This talk is about an antibody Fv and its target, the DUF2188 domain-containing protein from Actinomycetes. Residues are numbered straight along each chain.

Target: MTEPNKRVVQRRDDGNWEVRKPGSDRASAVTPTQAEGINRARDILRNDGGGELQVRSLKGTIREQDTIPRGNDPRSSKG
Starting design: VH: EVQLVESGGGLVKPGGSLKLSCAASGFTKKDYFMSWVRQSPEKRLEWVATINLGGDFTYYPDSVKGRFTISRDNAKNTLYLQMSSLRSDDTAIYYCTRRKKGGAPFAYWGQGTILTVSS VL: DIVVTQSPKFMSTSAGDRVSITCKARQDIEDMLNWYQQKPGQSPKLLIYRASTRNTGVPDRFTGSGSGTDFTLTISSVQSEDVADYFCQQDFSTPYTFGAGTKLELK

Structure prediction before any mutation:
Amino acid sequence: MTEPNKRVVQRRDDGNWEVRKPGSDRASAVTPTQAEGINRARDILRNDGGGELQVRSLKGTIREQDTIPRGNDPRSSKG
Amino acid sequence: EVQLVESGGGLVKPGGSLKLSCAASGFTKKDYFMSWVRQSPEKRLEWVATINLGGDFTYYPDSVKGRFTISRDNAKNTLYLQMSSLRSDDTAIYYCTRRKKGGAPFAYWGQGTILTVSS
Amino acid sequence: DIVVTQSPKFMSTSAGDRVSITCKARQDIEDMLNWYQQKPGQSPKLLIYRASTRNTGVPDRFTGSGSGTDFTLTISSVQSEDVADYFCQQDFSTPYTFGAGTKLELK
Repeated sequence: MTEPNKRVVQRRDDGNWEVRKPGSDRASAVTPTQAEGINRARDILRNDGGGELQVRSLKGTIREQDTIPRGNDPRSSKG
Repeated sequence: EVQLVESGGGLVKPGGSLKLSCAASGFTKKDYFMSWVRQSPEKRLEWVATINLGGDFTYYPDSVKGRFTISRDNAKNTLYLQMSSLRSDDTAIYYCTRRKKGGAPFAYWGQGTILTVSS
Repeated sequence: DIVVTQSPKFMSTSAGDRVSITCKARQDIEDMLNWYQQKPGQSPKLLIYRASTRNTGVPDRFTGSGSGTDFTLTISSVQSEDVADYFCQQDFSTPYTFGAGTKLELK
């Protein structure tokens, strides 16, 4: 079985938020808020063929888990 | 030990420009977000800008977007706020702020520098 | 924008009294609510973060509580040095937003 494409949004020890692919040595993004981390993770997943977004609370518990579909071309002007 | 000292405030006419500076000690190579927060004469607090360590991500509220530019020079440990198209409702004390590790975005505050925008 | 609404605007109390200040967010912000104290002529100081964690050096009489949308700052026995403006602030998302403030005075 191929591993699902996944990004985890979680709080860092320095107080910032990160988007991380499980098992990766580096965060895919670092953001100042959870909400910005979620937005960035959705974009990363859309551009990377879709997959699973997991959001962890400040306590580290799973707050949200979503399936993100594969994105088409970027359509920033859609709305 | 964190110390933040703002400077560059003054009296400016509407439509004018001014650049604020913040000398910071105790940070250089850390991945910290730094911010500007202003306080109106009515004592309302408003966040106006945030920048990451690398300077490649900046954040602004709609009230100042397009008019204010936050930047930093890590070699000089200095944070900047370039302000243009100034309006009377930009009159405020401007504070340089820094995140607490593991805590709130505005944990350390300087003494502030005063901007007055008046005809 | 996440509006946070603070009440009361003004409070006059006696030393030793217990007082509470409330902050209501328009949406669930978990525990991403901070409290600041600003004494006359001074810059704001971080008092409480993550709804209930006291910052270093903050006396035990200051207690933060709540989660989701409703938050409270309680001073269990007001001292003369607690005369200040108090502000709540959410850091769930940008723009970061502050409450309008509460002025605490002693009678």

Every structure and every binding outcome here is computed; nothing has been measured.

## Round 1

We start with heavy Lys100Phe + light Asp31Trp, in the third heavy-chain loop and the first light-chain loop. For the binder carrying this pair, association with the target is predicted to be disfavored relative to the working design, which is still the starting one.

Both mutations swap a charged side chain for a large aromatic one. The model can't place either residue reliably, before or after, so the contacts don't tell us why. The start stays.

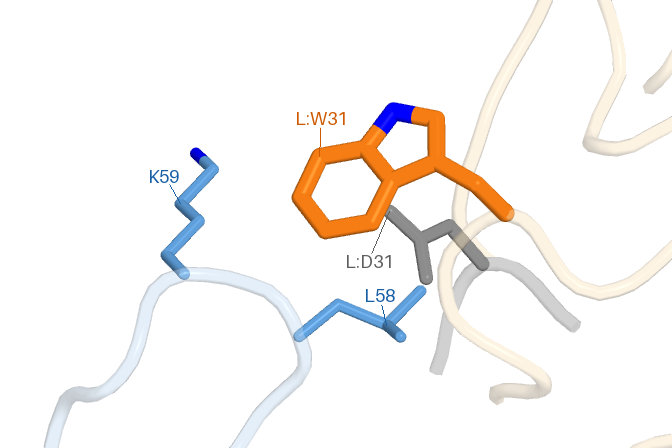
Close-up of light Asp31Trp near target Leu58 and Lys59, with the old side chain in gray, the new one in orange and the target's residues in blue. Here and below, any dashes link polar atoms that lie close in one sampled model; the text counts only contacts that most of the models share.

## Round 2

Next, again on the start: heavy Arg99Asn + light Asp31Lys + light Phe92Trp. Together they seem to diminish the predicted affinity.

Light Asp31 goes from negative to positive, heavy Arg99 loses its charge, and light Phe92, in the third light-chain loop, becomes a bigger aromatic. None of these positions has a trustworthy placement in either version, so the cause stays open. The working design is unchanged.

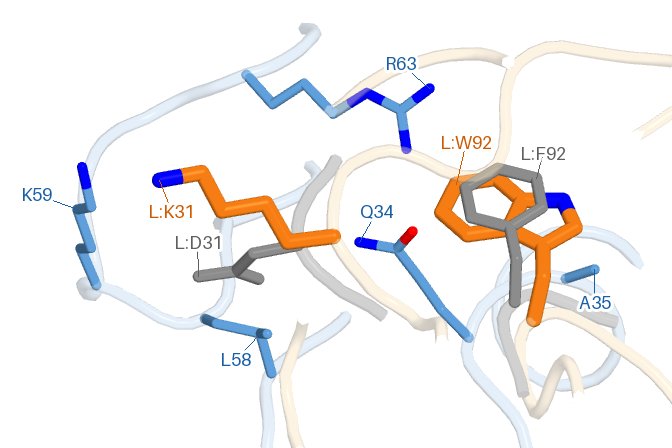
Close-up of light Phe92Trp and light Asp31Lys, with target Gln34, Ala35, Leu58, Lys59 and Arg63.

## Round 3

Now heavy Lys101His + light Ser93Asn. Edit the binder this way and it is predicted to bind the target about as strongly as before.

This time we do see contacts. Heavy His101 rests against target Asp14. The side chain of light Asn93 hydrogen-bonds to the backbone of target Ala35 and also touches that residue. The start had no reliable pose to compare with, so we can't say what these contacts replace. With no predicted gain, the pair isn't carried forward.

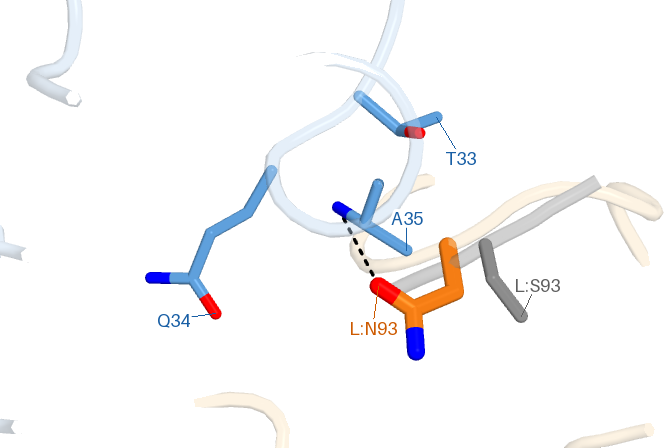
Close-up of light Ser93Asn beside target Thr33, Gln34 and Ala35.

## Round 4

The entry reads: variant, heavy Lys101Asn + light Glu30Trp + light Thr94Gln. Predicted verdict: destabilizing for binding.

Two charged residues become uncharged, one of them a bulky aromatic, and light Thr94 gets a longer polar side chain. All three positions are poorly resolved on both sides of the comparison, so there is no contact-based explanation. We keep the start.

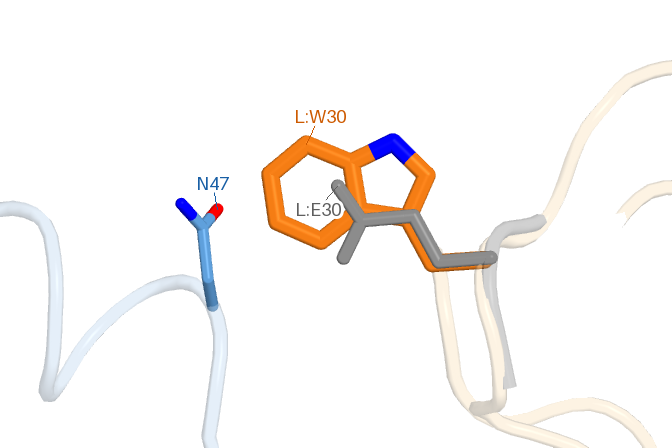
Close-up of light Glu30Trp near target Asn47, with the old binder laid onto the new pose.

## Round 5

Heavy Gly103Thr + light Ser93Pro. Compared with the working design, this pair is predicted to enhance affinity for the target.

The new contacts are modest. Heavy Thr103 only grazes target Arg11, and light Pro93 comes just within reach of target Thr33 and Ala35. That is thin evidence for a plain gain, and we can't divide the credit between the two. Both mutations are carried forward, and this becomes the working design.

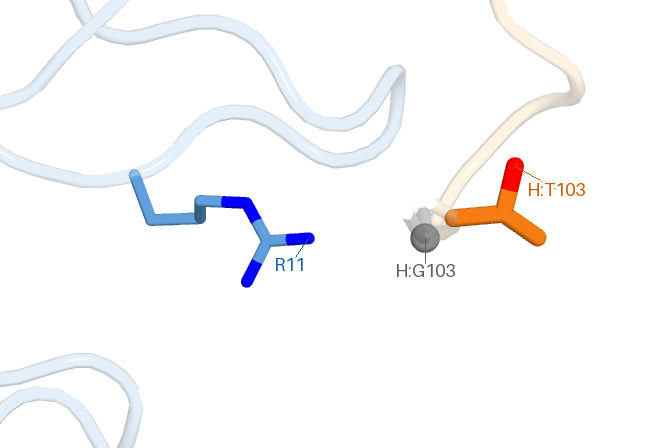
Close-up of heavy Gly103Thr beside target Arg11.

## Round 6

On that new background: heavy Asn52Gly + heavy Phe57Tyr + light Phe92Tyr. For this binder, association with the target is predicted to be strongly disfavored.

Before the change, heavy Asn52, in the second heavy-chain loop, has no lasting contact. Heavy Phe57 grazes target Arg40, and light Phe92 lies against target Gln34. Afterwards none of the three can be placed dependably. The contacts don't say which mutation is responsible. The working design stands.

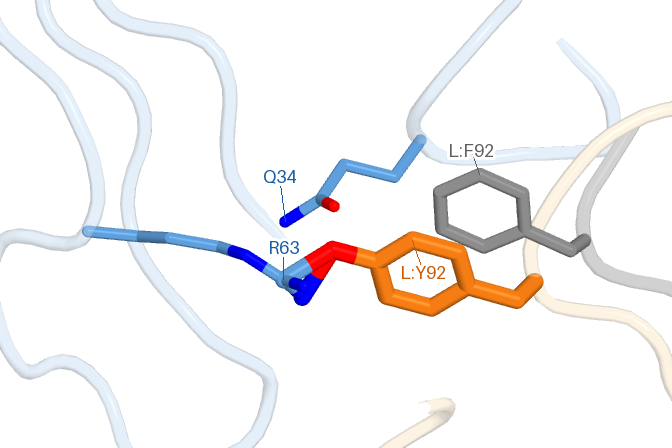
Close-up of light Phe92Tyr with target Gln34 and Arg63.

## Round 7

Heavy Phe57Tyr returns, now with two partners: heavy Phe57Tyr + heavy Gly102Asn + light Glu30Gly. The trio seems to diminish predicted affinity, and by a large margin.

In the working design, heavy Gly102 shares a backbone-to-backbone hydrogen bond with target Asp13, and light Glu30 forms a salt bridge with target Arg63. Glycine has no charge to offer that arginine, which may be part of the loss. The variant's pose is too uncertain to settle it, and nothing is kept.

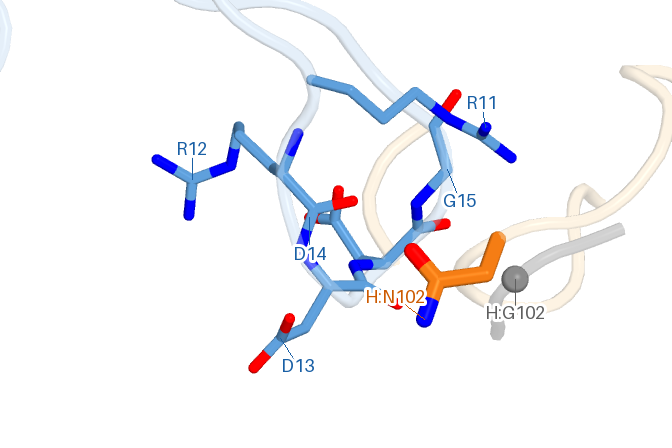
Close-up of heavy Gly102Asn laid onto the earlier design's pose, with target Arg11, Arg12, Asp13, Asp14 and Gly15.

## Round 8

Heavy Phe57Tyr + heavy Lys101Asp + light Phe92Tyr. Edited like this, the binder is predicted to hold the target far less strongly.

Look at heavy Lys101: in the working design it sits against target Asp13 and Asp14. Aspartate there would put like charges together, a plausible reason for the drop, though three changes came at once. The design from round 5 remains in place.

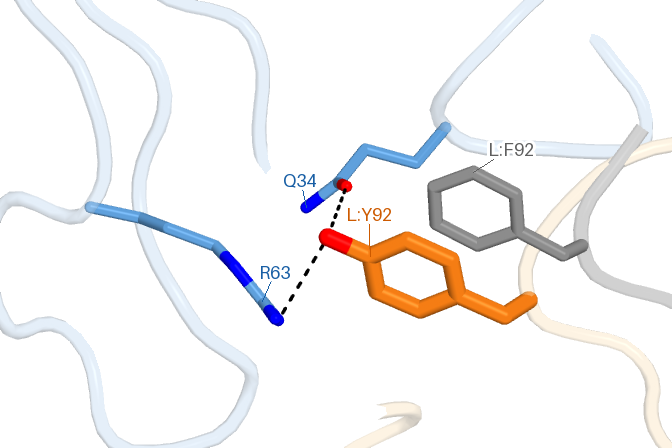
Close-up of light Phe92Tyr with target Gln34 and Arg63.

## Round 9

Same two tyrosines, different companion: heavy Phe57Tyr + light Phe92Tyr + light Pro95Tyr. The predicted verdict for this variant is stabilizing for binding, by a large margin.

Heavy Tyr57 now packs on target Arg40. Light Tyr92 touches target Trp17, Gln34 and Leu58 and hydrogen-bonds to Gln34. Light Tyr95, where proline had no lasting contact, packs on target Thr33 and Glu36 and hydrogen-bonds to Glu36. Some contacts are given up, including heavy Arg99 against target Asn16. My inference is that tyrosine suits this surface by being both aromatic and polar. No single mutation can claim the gain. All three are carried forward.

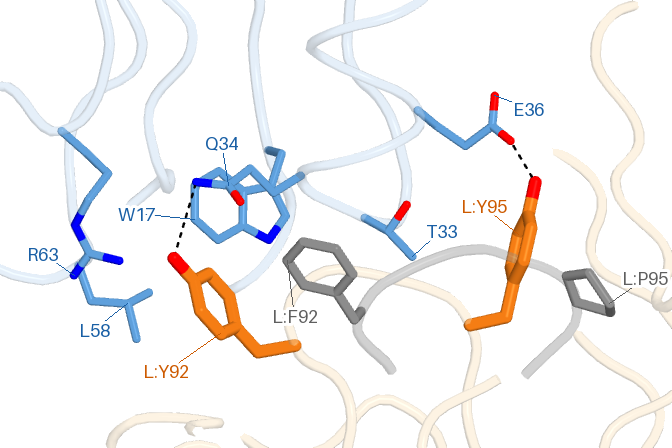
Close-up of light Phe92Tyr and light Pro95Tyr with target Trp17, Thr33, Gln34, Glu36, Leu58 and Arg63.

## Round 10

Heavy Phe33His + heavy Gly102Leu + light Tyr92Phe. Compared with the working design, this set is predicted to reduce affinity for the target greatly.

Heavy Phe33, in the first heavy-chain loop, had been packing on target Asn16, Val30, Thr31 and Pro32. Heavy Gly102 had a backbone-to-backbone hydrogen bond with target Asp14. Light Phe92 lacks the hydroxyl of tyrosine, so the side-chain hydrogen bond to Gln34 can't form, which probably costs something. The new pose is unreliable, so the shares stay unknown. The round 9 design holds.

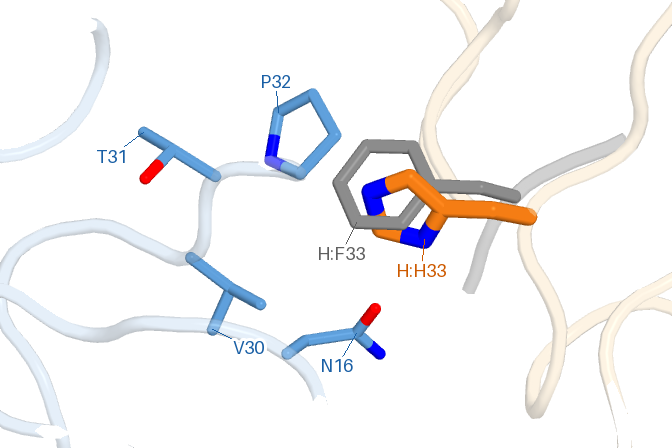
Close-up of heavy Phe33His laid onto the earlier design's pose, with target Asn16, Val30, Thr31 and Pro32.

## Round 11

Heavy Tyr32Phe + light Tyr95Pro. With this pair, association with the target is predicted to be heavily disfavored.

Heavy Tyr32 had packed on target Val30; Phe32 keeps no lasting contact. Light Pro95 loses both the packing on Thr33 and Glu36 and the hydrogen bond to Glu36. Nearby, light Tyr92 comes off target Leu58, and light Pro93 loses its backbone hydrogen bonds with Gln34 and Ala35. Proline's smaller, nonpolar side chain likely explains the direct loss at 95. Neither mutation is kept.

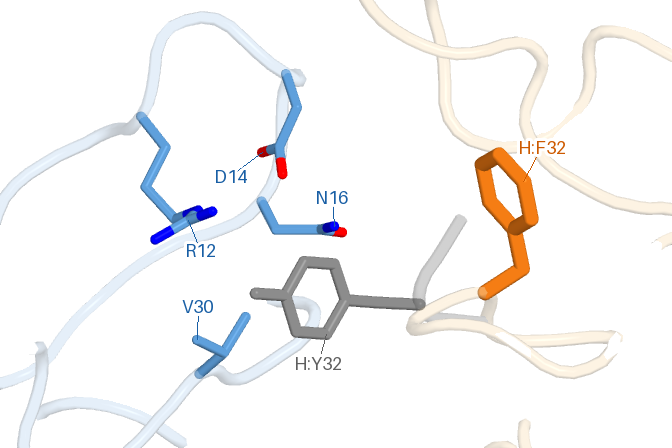
Close-up of heavy Tyr32Phe with target Arg12, Asp14, Asn16 and Val30.

## Round 12

Heavy Phe33Gln + heavy Arg99Met + light Tyr95Ser. These seem to diminish predicted affinity by a wide margin.

The binder also settles into a different pose. Heavy Gln33 only brushes target Thr33. Heavy Arg99, whose side chain had hydrogen-bonded to target Asn16 and to the backbone of Gly15, gives way to a methionine lying on Pro32 and Thr33. Light Ser95 has no lasting contact, perhaps because it is so much smaller than tyrosine. The working design stays.

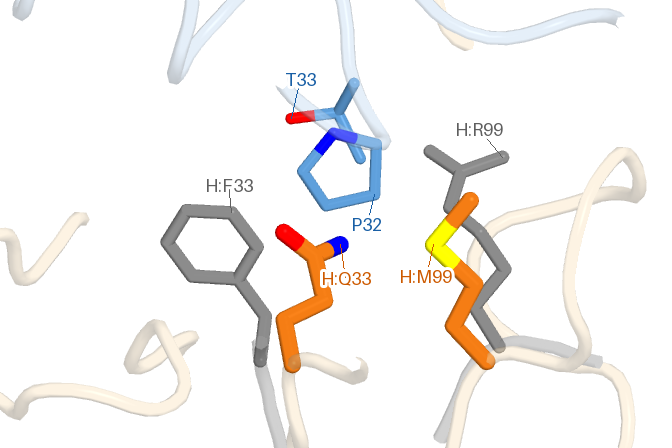
Close-up of heavy Arg99Met and heavy Phe33Gln with target Pro32 and Thr33, the old binder laid onto the new pose.

## Round 13

Heavy Lys101Arg + light Pro93Ala. A binder edited this way is predicted to bind the target far less strongly.

Heavy Arg101 keeps the positive charge and touches both Asp13 and Asp14, so lost contact there doesn't explain the result. The visible losses are in the light chain: Ala93 gives up the backbone hydrogen bonds with Gln34 and Ala35, and Tyr92 leaves Trp17 and Leu58. The pair is dropped.

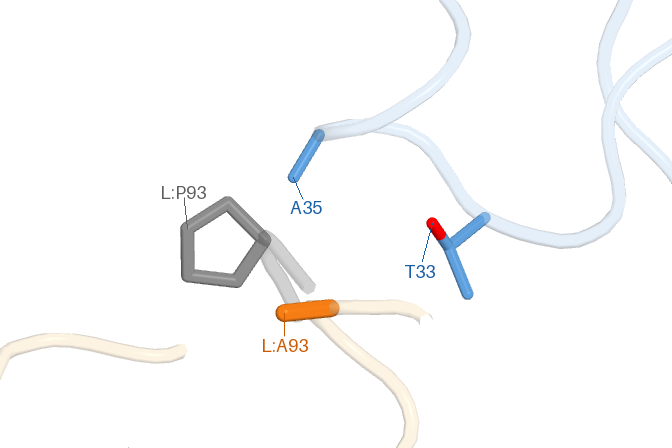
Close-up of light Pro93Ala with target Thr33 and Ala35, the old binder laid onto the new pose.

## Round 14

Another variant entry: heavy Lys101Arg + light Tyr96Met. Predicted verdict: strongly destabilizing for binding.

Light Tyr96 had packed on target Thr33. Methionine is neither aromatic nor able to offer a hydroxyl, which may matter, but the variant has no dependable pose to show it. The working design is untouched.

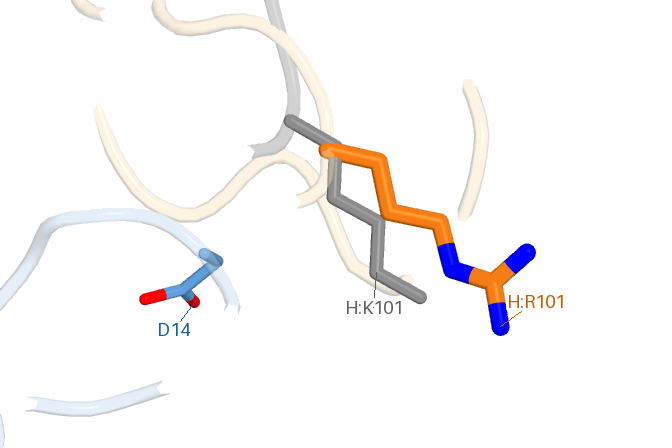
Close-up of heavy Lys101Arg beside target Asp14.

## Round 15

Light Glu30Thr + light Tyr95Phe. Compared with the working design, the pair is predicted to reduce affinity for the target by a large margin.

Light Thr30 has no charge for a salt bridge with target Arg63, and light Phe95 has no hydroxyl for the hydrogen bond to Glu36. Those two absences are a reasonable inference for the loss, though the new pose is unclear. Neither is carried forward.

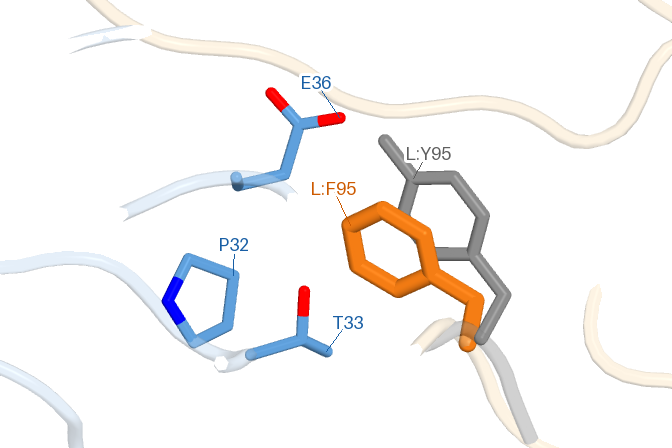
Close-up of light Tyr95Phe with target Pro32, Thr33 and Glu36.

## Where we end up

The best design is the one from round 9. It carries heavy Phe57Tyr + heavy Gly103Thr + light Phe92Tyr + light Ser93Pro + light Pro95Tyr, and is predicted to bind far better than the start, through an interface modelled with moderate confidence.

Final design: VH: EVQLVESGGGLVKPGGSLKLSCAASGFTKKDYFMSWVRQSPEKRLEWVATINLGGDYTYYPDSVKGRFTISRDNAKNTLYLQMSSLRSDDTAIYYCTRRKKGTAPFAYWGQGTILTVSS VL: DIVVTQSPKFMSTSAGDRVSITCKARQDIEDMLNWYQQKPGQSPKLLIYRASTRNTGVPDRFTGSGSGTDFTLTISSVQSEDVADYFCQQDYPTYYTFGAGTKLELK

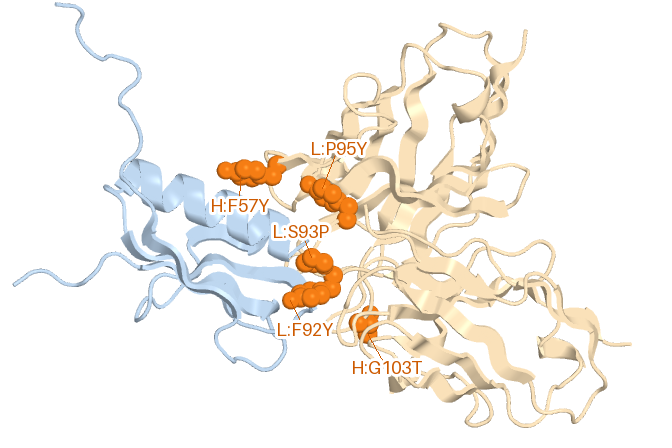
The whole final complex, with the target in pale blue, the binder in pale orange and the side chains that differ from the start as orange spheres.

## What this target wants

The predictions favor tyrosines in the third light-chain loop. Tyr92 and Tyr95 pair aromatic packing with hydrogen bonds to target Gln34 and Glu36. Proline, serine and phenylalanine at 95 all came with large predicted losses, always alongside another mutation. Keep Tyr96 and Pro93 too, with the same caution.

In the first heavy-chain loop, keep Phe33 against target Asn16, Val30, Thr31 and Pro32; histidine and glutamine both sat in much weaker variants. Tyr32 looks worth keeping as well.

Charge needs matching. Light Glu30 faces target Arg63, and every uncharged replacement tried there appeared in a losing set. Heavy Lys101 faces acidic Asp13 and Asp14, so avoid aspartate. Yet arginine also appeared in two losing pairs, so positive charge alone isn't a guarantee. Heavy Arg99 makes useful hydrogen bonds despite sitting near target Arg11, a like charge.

Finally, leave heavy Gly102 alone: its backbone bonds to the target, and both larger residues tried there came with large predicted losses. Since mutations almost always traveled together, treat each of these as a lead to test singly.